# Shaping a minibinder against a winged helix-turn-helix regulator

A tryptophan stands on a helix of this bacterial winged helix-turn-helix transcriptional regulator, with a tyrosine and a phenylalanine close by. Around it, the starting design, a 74-residue minibinder, laid its first and third helices.

Target sequence: MNLALQERDVYVAIADPTRRKIIRLLAESEELPLYELTPHFDMGRTAVSKHLSVLKAADLVTNRKIGRETRYRLNPAPLKEVQDWLAFYEQFWNESAMKLKKLLEE

Starting binder: SNEAQRQKMLSFADETQDMLKRLHAKSKRRGDKRMERKARIARKHIKMTKRALRAGDLFEGGLILHQMWKDLLQ

Here is the predicted structure of the unmutated complex.
Amino acid sequence: MNLALQERDVYVAIADPTRRKIIRLLAESEELPLYELTPHFDMGRTAVSKHLSVLKAADLVTNRKIGRETRYRLNPAPLKEVQDWLAFYEQFWNESAMKLKKLLEE
Amino acid sequence: SNEAQRQKMLSFADETQDMLKRLHAKSKRRGDKRMERKARIARKHIKMTKRALRAGDLFEGGLILHQMWKDLLQ
């Protein structure tokens, strides 16, 4: 098993609904500190920080320090792979619907 | 936009749900127990897809939808 490859996997990183919500919040706000993220979740600061570490390992989030504060920003580049995945599977879904229509005619 | 895509996926899910109801009824009429079971399970999954899409989670909705098609047609 190669943990480094697993940690960089964008699909593993976004499999968790909490992490998907973090991504949505960062997409809306450009940059947020941890204390502005935490109230959106029913969990403690440490748990949210752990989710951010997972996203950072997958290159979905970057951070920078300003004084004693760490601010987080979405890096959207790895999400292009997910967008391509959705677009590819929309073709499959449409083809599948045509097959189902044929089954209904038989 | 994300909202437009969500509405497009919801519309597709509604149409699919209607076709699954028809498949379920047809399978029952023909005594095709295997397809009847697959249609029943697919109907459960399309409801889960719609729930995820209503919540704004297009990735989860897409995953469930994709697996539903695989299980139904393969």

All structures and affinity changes here were predicted by computer, and none was measured at the bench. Each design was built on the best one so far, the baseline, and compared with it. Swaps always belong to the binder, and the residues they touch belong to the target.

## Q5Y

Q5, in the binder's first helix, hydrogen-bonded to the target's E90. With tyrosine there, predicted affinity held steady. Y5 lay against L86 instead, perhaps trading a polar contact for a nonpolar one of similar worth. The baseline stayed.

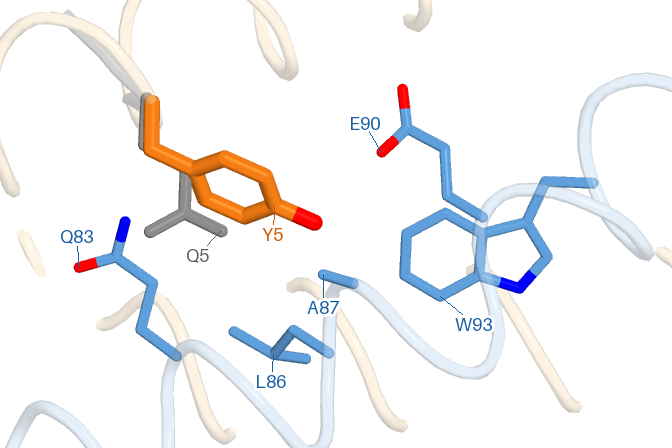
Q5Y near target L86 and E90, with the old binder overlaid on the new pose, the old side chain gray, the new one orange and target residues blue. In every panel, a dashed line is a polar contact in that particular model; only those that persist from model to model count as bonds in the text.

## R22K and L63I

R22 in helix 1 rested on the target's L104, and L63 in helix 3 on W85. Swapping both made no appreciable difference to predicted affinity. Lysine and isoleucine kept the same partners, as suits such conservative changes, and were not carried forward.

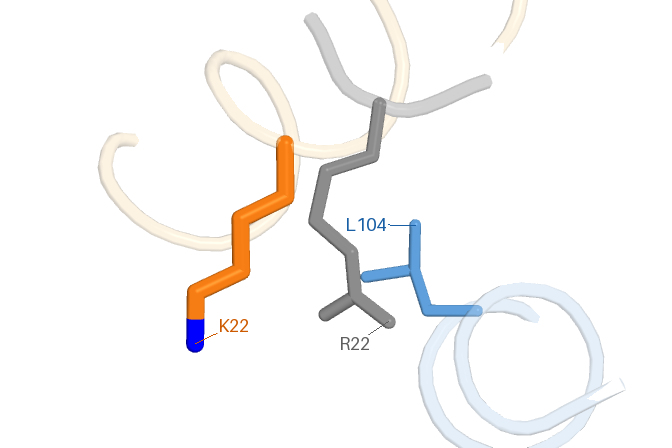
R22K beside target L104.

## F12Y, L23Q and E60D

The binder's F12 packed against W93 and A97, L23 against L100 and L104, and E60 formed a salt bridge with R20. Predicted affinity fell sharply, and the complex could not be modelled reliably. Added polarity at two hydrophobic contacts or the shorter acid could each have been responsible.

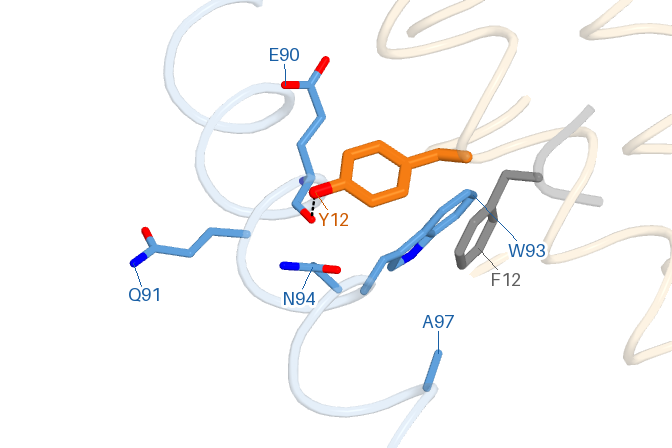
F12Y near target W93, N94 and A97.

## L20R and F59L

The binder's L20 grazed L100, while F59 in helix 3 sat among the target's Y11, I14, R20, V82 and W85. This pair was expected to reduce affinity. No dependable binding arrangement emerged, so any explanation is tentative: leucine may underfill the pocket, or arginine may sit poorly near L100.

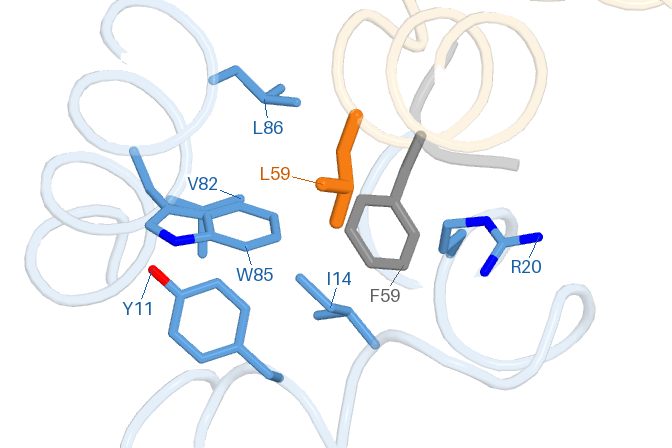
F59L among target Y11, I14, R20, V82 and W85.

## F59D, L65V and K70M

These swaps all lay in helix 3, where F59 filled its pocket, L65 touched W93 and K70 leaned on F92. A steep fall in predicted affinity followed, with the binder's placement left uncertain. Burying aspartate in a mostly nonpolar pocket is a plausible cause, though it was not tested alone.

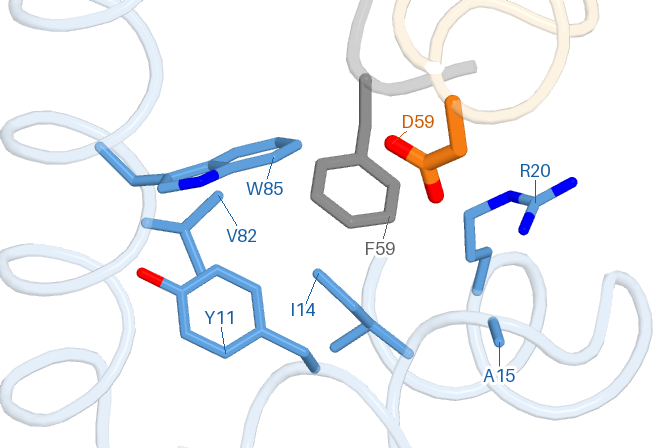
F59D among target Y11, I14, R20 and W85.

## Q5R, K8R and A55E

Q5 hydrogen-bonded to the target's E90, which K8 scarcely reached, and A55 in helix 2 had no lasting partner. Predicted affinity rose, and this design became the baseline.

Both arginines formed salt bridges with E90, R5 also packed against L86, and the backbone of E55 hydrogen-bonded to the target's R24. Arginine's long reach and broad charged tip suit an exposed carboxylate, which may explain the gain, but the three swaps share the credit.

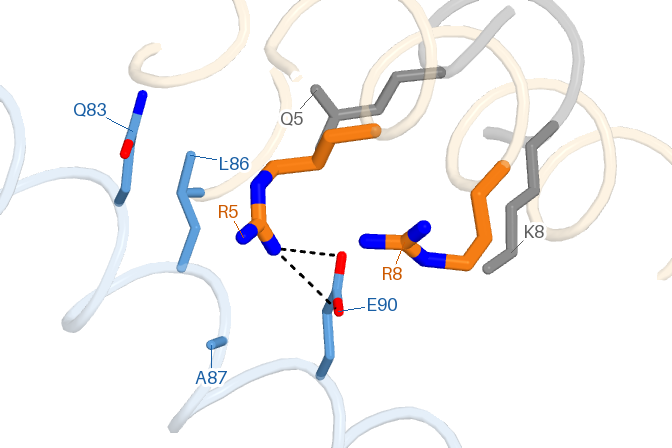
Q5R and K8R near target L86 and E90.

## H66T and W69F

In helix 3, H66 touched Y89, F92 and W93 and hydrogen-bonded to W93. W69 spread across F92, W93, S96, A97 and L100. Together the swaps were expected to enhance affinity, and both entered the baseline.

T66 kept the hydrogen bond and the packing on Y89 and F92, while F69 kept all the old partners except L100. Smaller side chains may have let the helix settle more comfortably against the target's bulky rings.

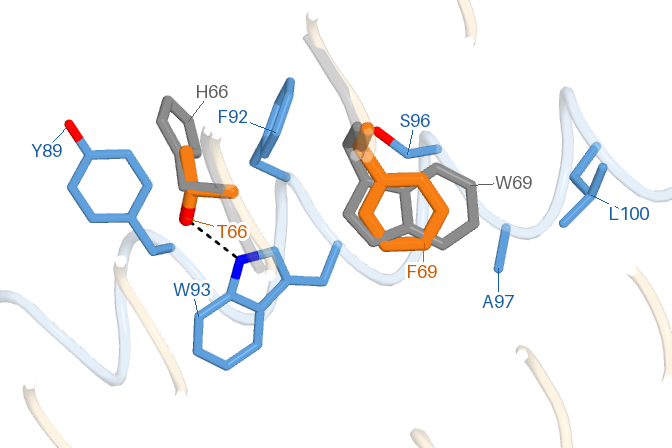
H66T and W69F against target Y89, F92, W93 and L100.

## R8E, E55V and L58I

R8 paired with the target's E90, E55 bonded through its backbone to R24, and L58 brushed L86. Predicted affinity fell, so the baseline stood. V55 retained the backbone bond and I58 packed on L86, but E8 put a negative charge beside E90. That repulsion is the likeliest cause, although the binder's M19 also lost touch with A97.

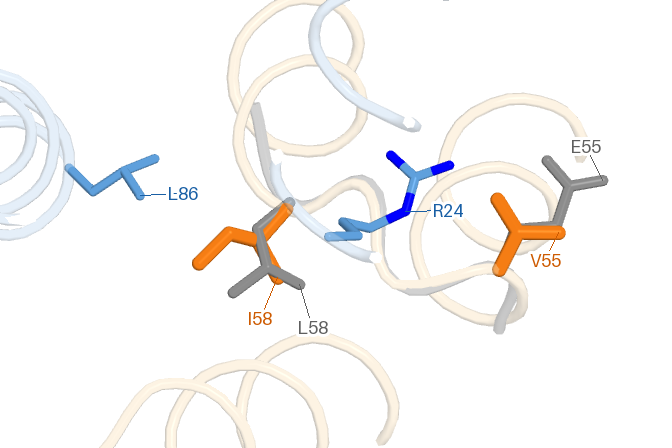
E55V and L58I with target R24 and L86.

## M19R and F59L

M19 in helix 1 covered A97, L100, K101 and L104, and F59 still occupied the pocket beside W85. The combination was expected to reduce affinity. The binder's R19 reached only L100 and L104, and L59 only I14 and W85. Thinner packing at either site could account for the loss, and both designs carrying F59L had now been predicted to bind less well.

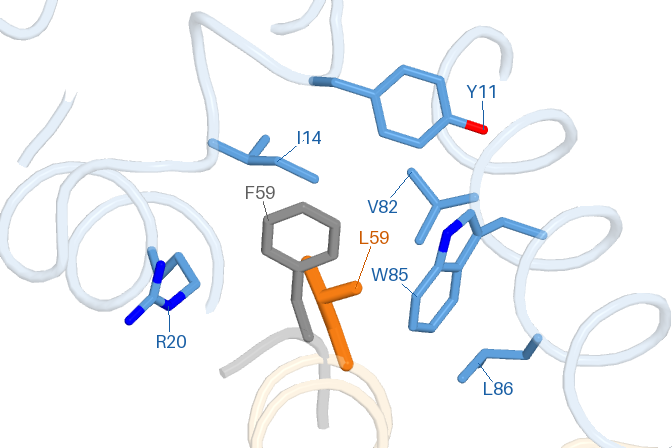
F59L among target Y11, I14, R20 and W85.

## L58A

L58 in helix 3 made only glancing contact with the target's L86. Trimming it to alanine left predicted affinity about the same. A58 was equally marginal, suggesting that the leucine contributed little in this baseline, which was retained.

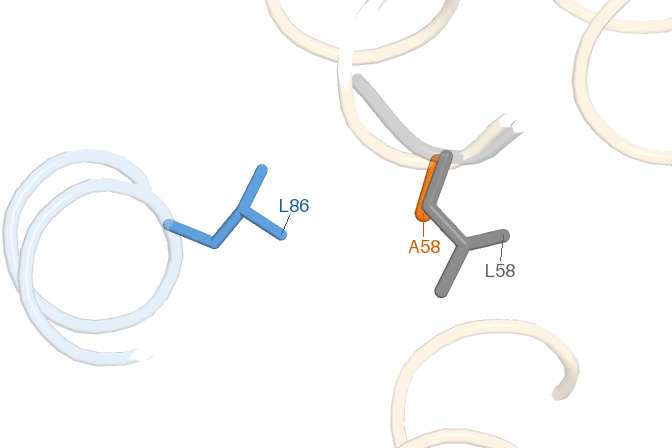
L58A beside target L86.

## R22Q

R22 lay against the target's L104. Predicted affinity was essentially unchanged with glutamine, and arginine stayed. Like lysine earlier, Q22 preserved the contact, so the stem of the side chain probably mattered more than its charge.

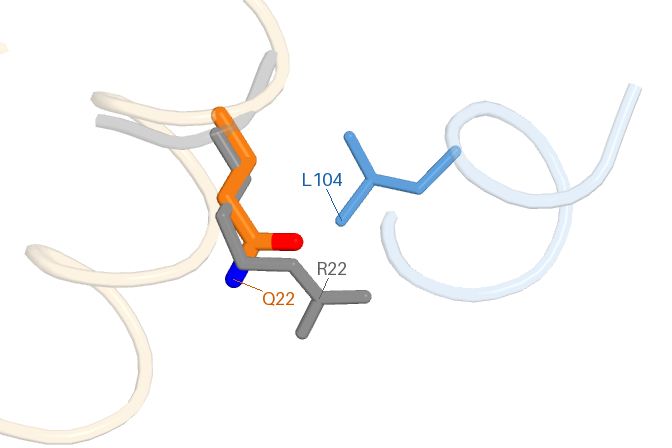
R22Q beside target L104.

## N2M

Near the start of helix 1, N2 hydrogen-bonded to the target's Q83. Methionine lowered predicted affinity and was dropped. It touched Q83 without the hydrogen bond, probably a poor exchange against a polar amide. Elsewhere, the binder's L58 gained packing on L86 and M19 lost A97.

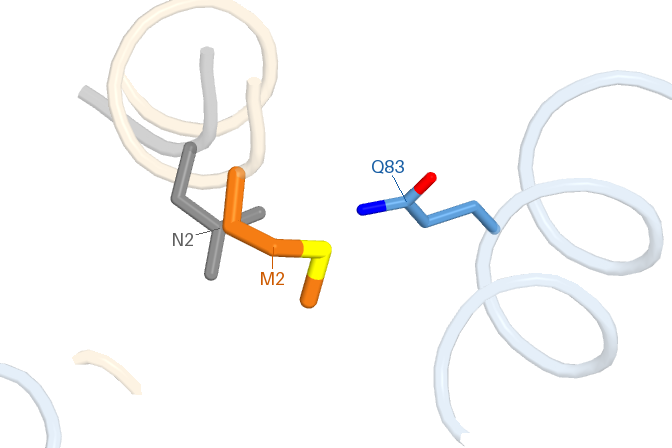
N2M beside target Q83.

## R5N, M19F and G62I

R5 engaged L86 and E90, M19 covered the patch around L100, and G62 in helix 3 lay just within reach of W93. The design was expected to reduce affinity greatly and gave no trustworthy model of the complex. Asparagine cannot form a salt bridge, and the two bulkier residues may have crowded the interface, but these causes could not be separated.

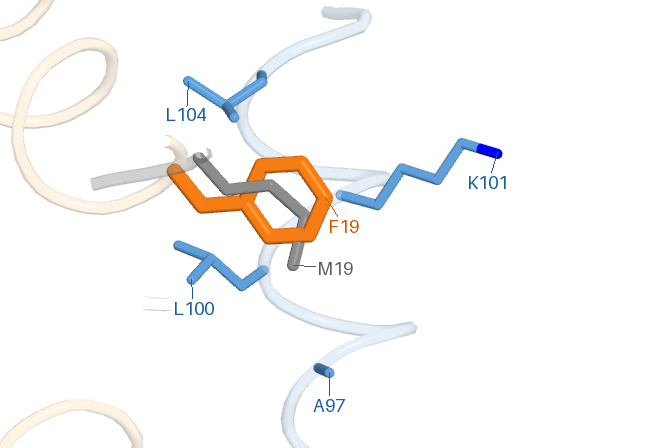
M19F near target A97, L100, K101 and L104.

## D57E

D57, in the loop before helix 3, formed salt bridges with the target's R20 and R24. Lengthening it to glutamate made predicted affinity fall. E57 kept both bridges, yet the binder's F59 lost contact with R20. The extra methylene may have disturbed the fit around the neighboring pocket, and aspartate stayed.

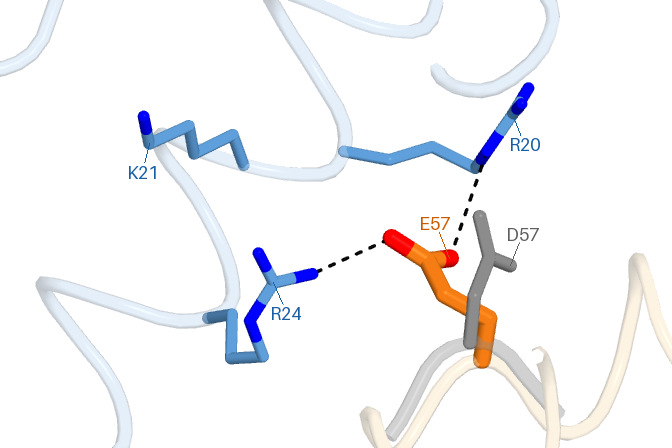
D57E near target R20, K21 and R24.

## F12L

F12 in helix 1 packed against the target's W93 and A97. Leucine was expected to enhance affinity, and it joined the baseline.

L12 touched only W93, and other contacts shifted. The binder's L23 moved from L100 to L103, M35 reached L103 and L58 packed on L86, while K26 lost its hydrogen bond to the L103 backbone. Removing the ring may have allowed a better overall seating, since the local contacts alone do not explain the gain.

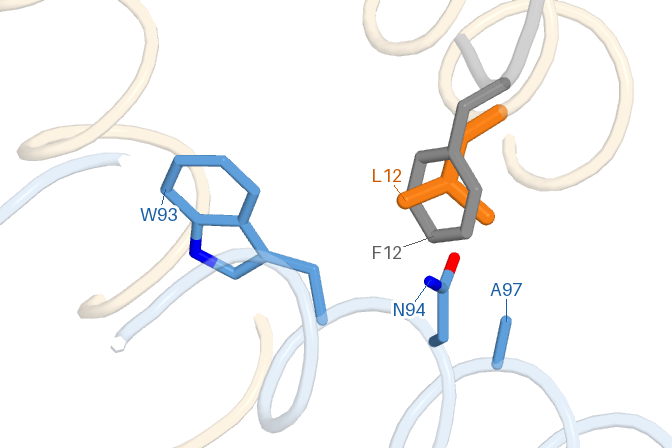
F12L near target W93, N94 and A97.

## L12M and L63F

L12 rested on the target's W93 and L63 on W85. Predicted affinity fell with this pair, leaving the baseline in place. M12 still met W93 and the binder's K26 regained its bond to L103, but F63 hardly touched W85. The ring may have fitted poorly where leucine and isoleucine had both packed, though methionine could also have contributed.

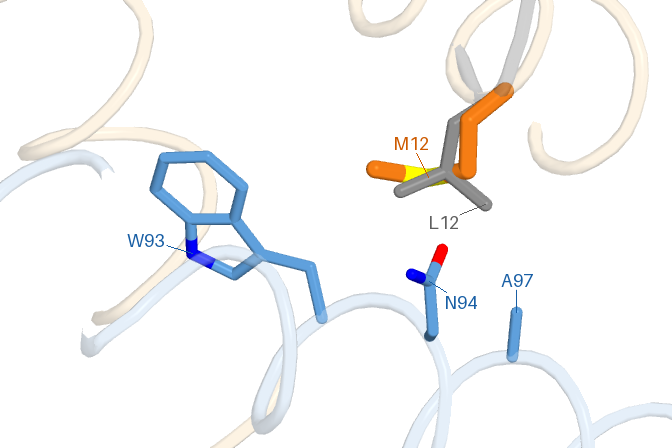
L12M near target W93, N94 and A97.

## E55K, D57M and L65S

E55 bonded through its backbone to R24, D57 bridged R20 and R24, and L65 touched W93. Predicted affinity dropped steeply.

The K55 backbone bonded to R20 instead, M57 only skimmed A15 and R20, and S65 stayed against W93. The binder's E60 lost its salt bridge and F59 lost I14 and R20, despite some new contacts along helix 1. Stripping negative charge from a loop facing two arginines probably loosened this end of the interface.

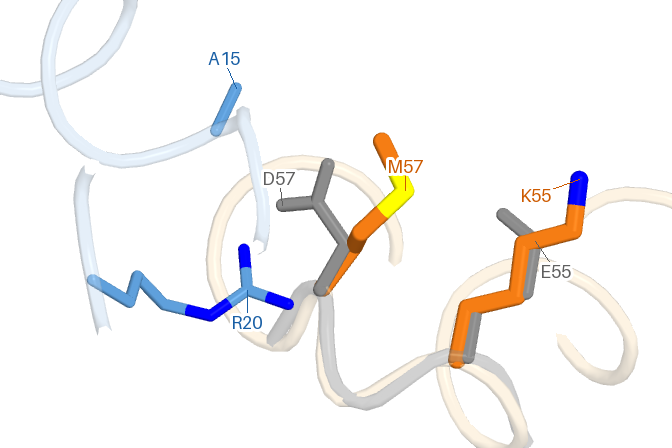
D57M and E55K near target A15 and R20, with the old binder overlaid on the new pose.

## L23Y and T66W

L23 packed on L103 and L104, while T66 touched Y89 and F92 and hydrogen-bonded to W93. These swaps were expected to reduce affinity severely.

Y23 added contact with L100, but the binder's M35 lost L103, and W66 kept only F92. Helix 1 picked up contacts with W93 and N94, evidently without compensating. Tryptophan may have been too large for a place that had accepted histidine and threonine, though tyrosine's part is unresolved.

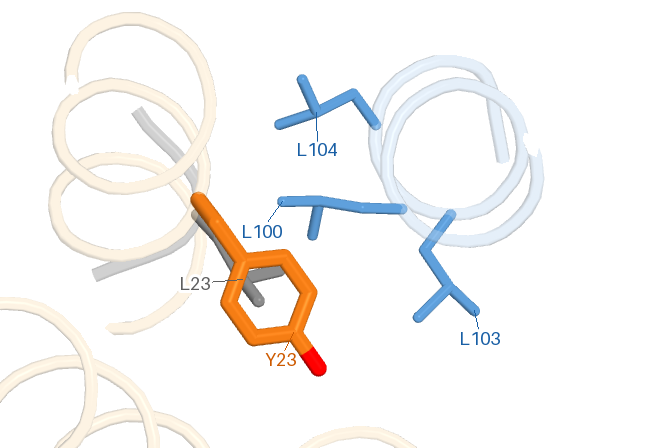
L23Y near target L100, L103 and L104.

## D57A

D57 both packed against and formed salt bridges with the target's R20 and R24. Alanine alone caused a large fall in predicted affinity. A57 barely reached R20, and the binder's F59 lost I14 and R20, although M9 gained L86. Taken with the glutamate and methionine variants, this suggests that aspartate's charge and short length both help seat the neighboring phenylalanine.

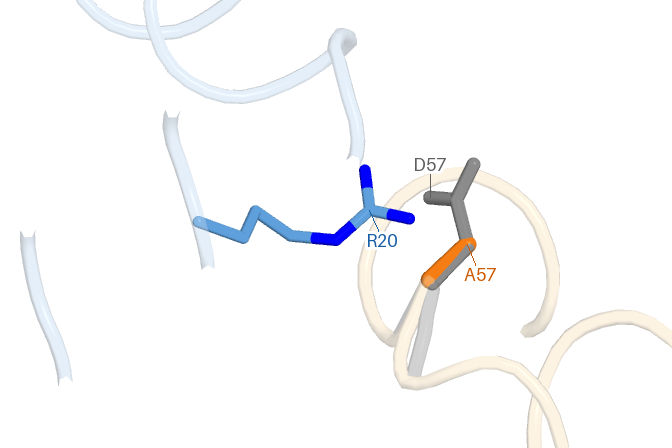
D57A beside target R20, with the old binder overlaid on the new pose.

## The resulting binder

The best design overall was the one that introduced F12L. It carried Q5R, K8R, F12L, A55E, H66T and W69F. Its interface was modelled with confidence, and its predicted affinity was far above that of the start.

Final binder: SNEARRQRMLSLADETQDMLKRLHAKSKRRGDKRMERKARIARKHIKMTKRALREGDLFEGGLILTQMFKDLLQ

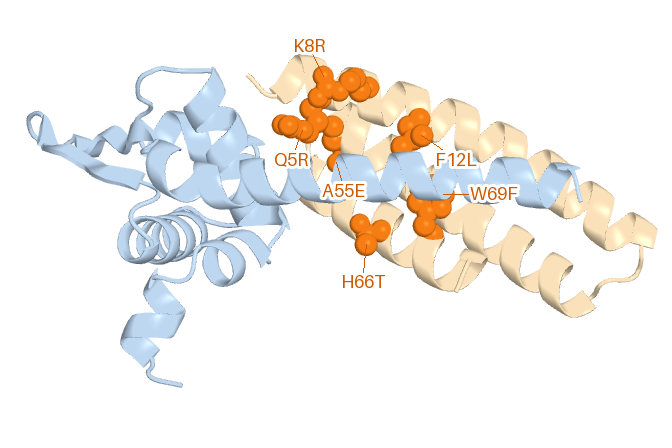
The whole final complex, with the target pale blue, the binder pale orange and side chains that differ from the start as orange spheres.

## What this target wants

At the target's R20 and R24, the predictions favored acidic partners, above all aspartate at binder position 57, supported by E60. Next door, they favored keeping F59 against Y11, I14 and W85, with leucine or isoleucine at 63. Around the target's E90, they favored arginines at binder positions 5 and 8, and near Q83 a hydrogen-bonding residue at 2.

Around the target's W93, moderate size was preferred: leucine at binder position 12 and, as a pair, threonine at 66 and phenylalanine at 69. The binder's M19 and L23 covered the hydrophobic stretch from L100 to L104, and K26 and R30 bonded to the backbone at the target's end. Positions 22 and 58 tolerated the changes tried.

The predictions argued against lengthening or neutralizing the binder's D57. With less certainty, because the swaps came in groups, they also discouraged an acid facing E90, a smaller or charged residue at 59, and large rings at 63 or 66.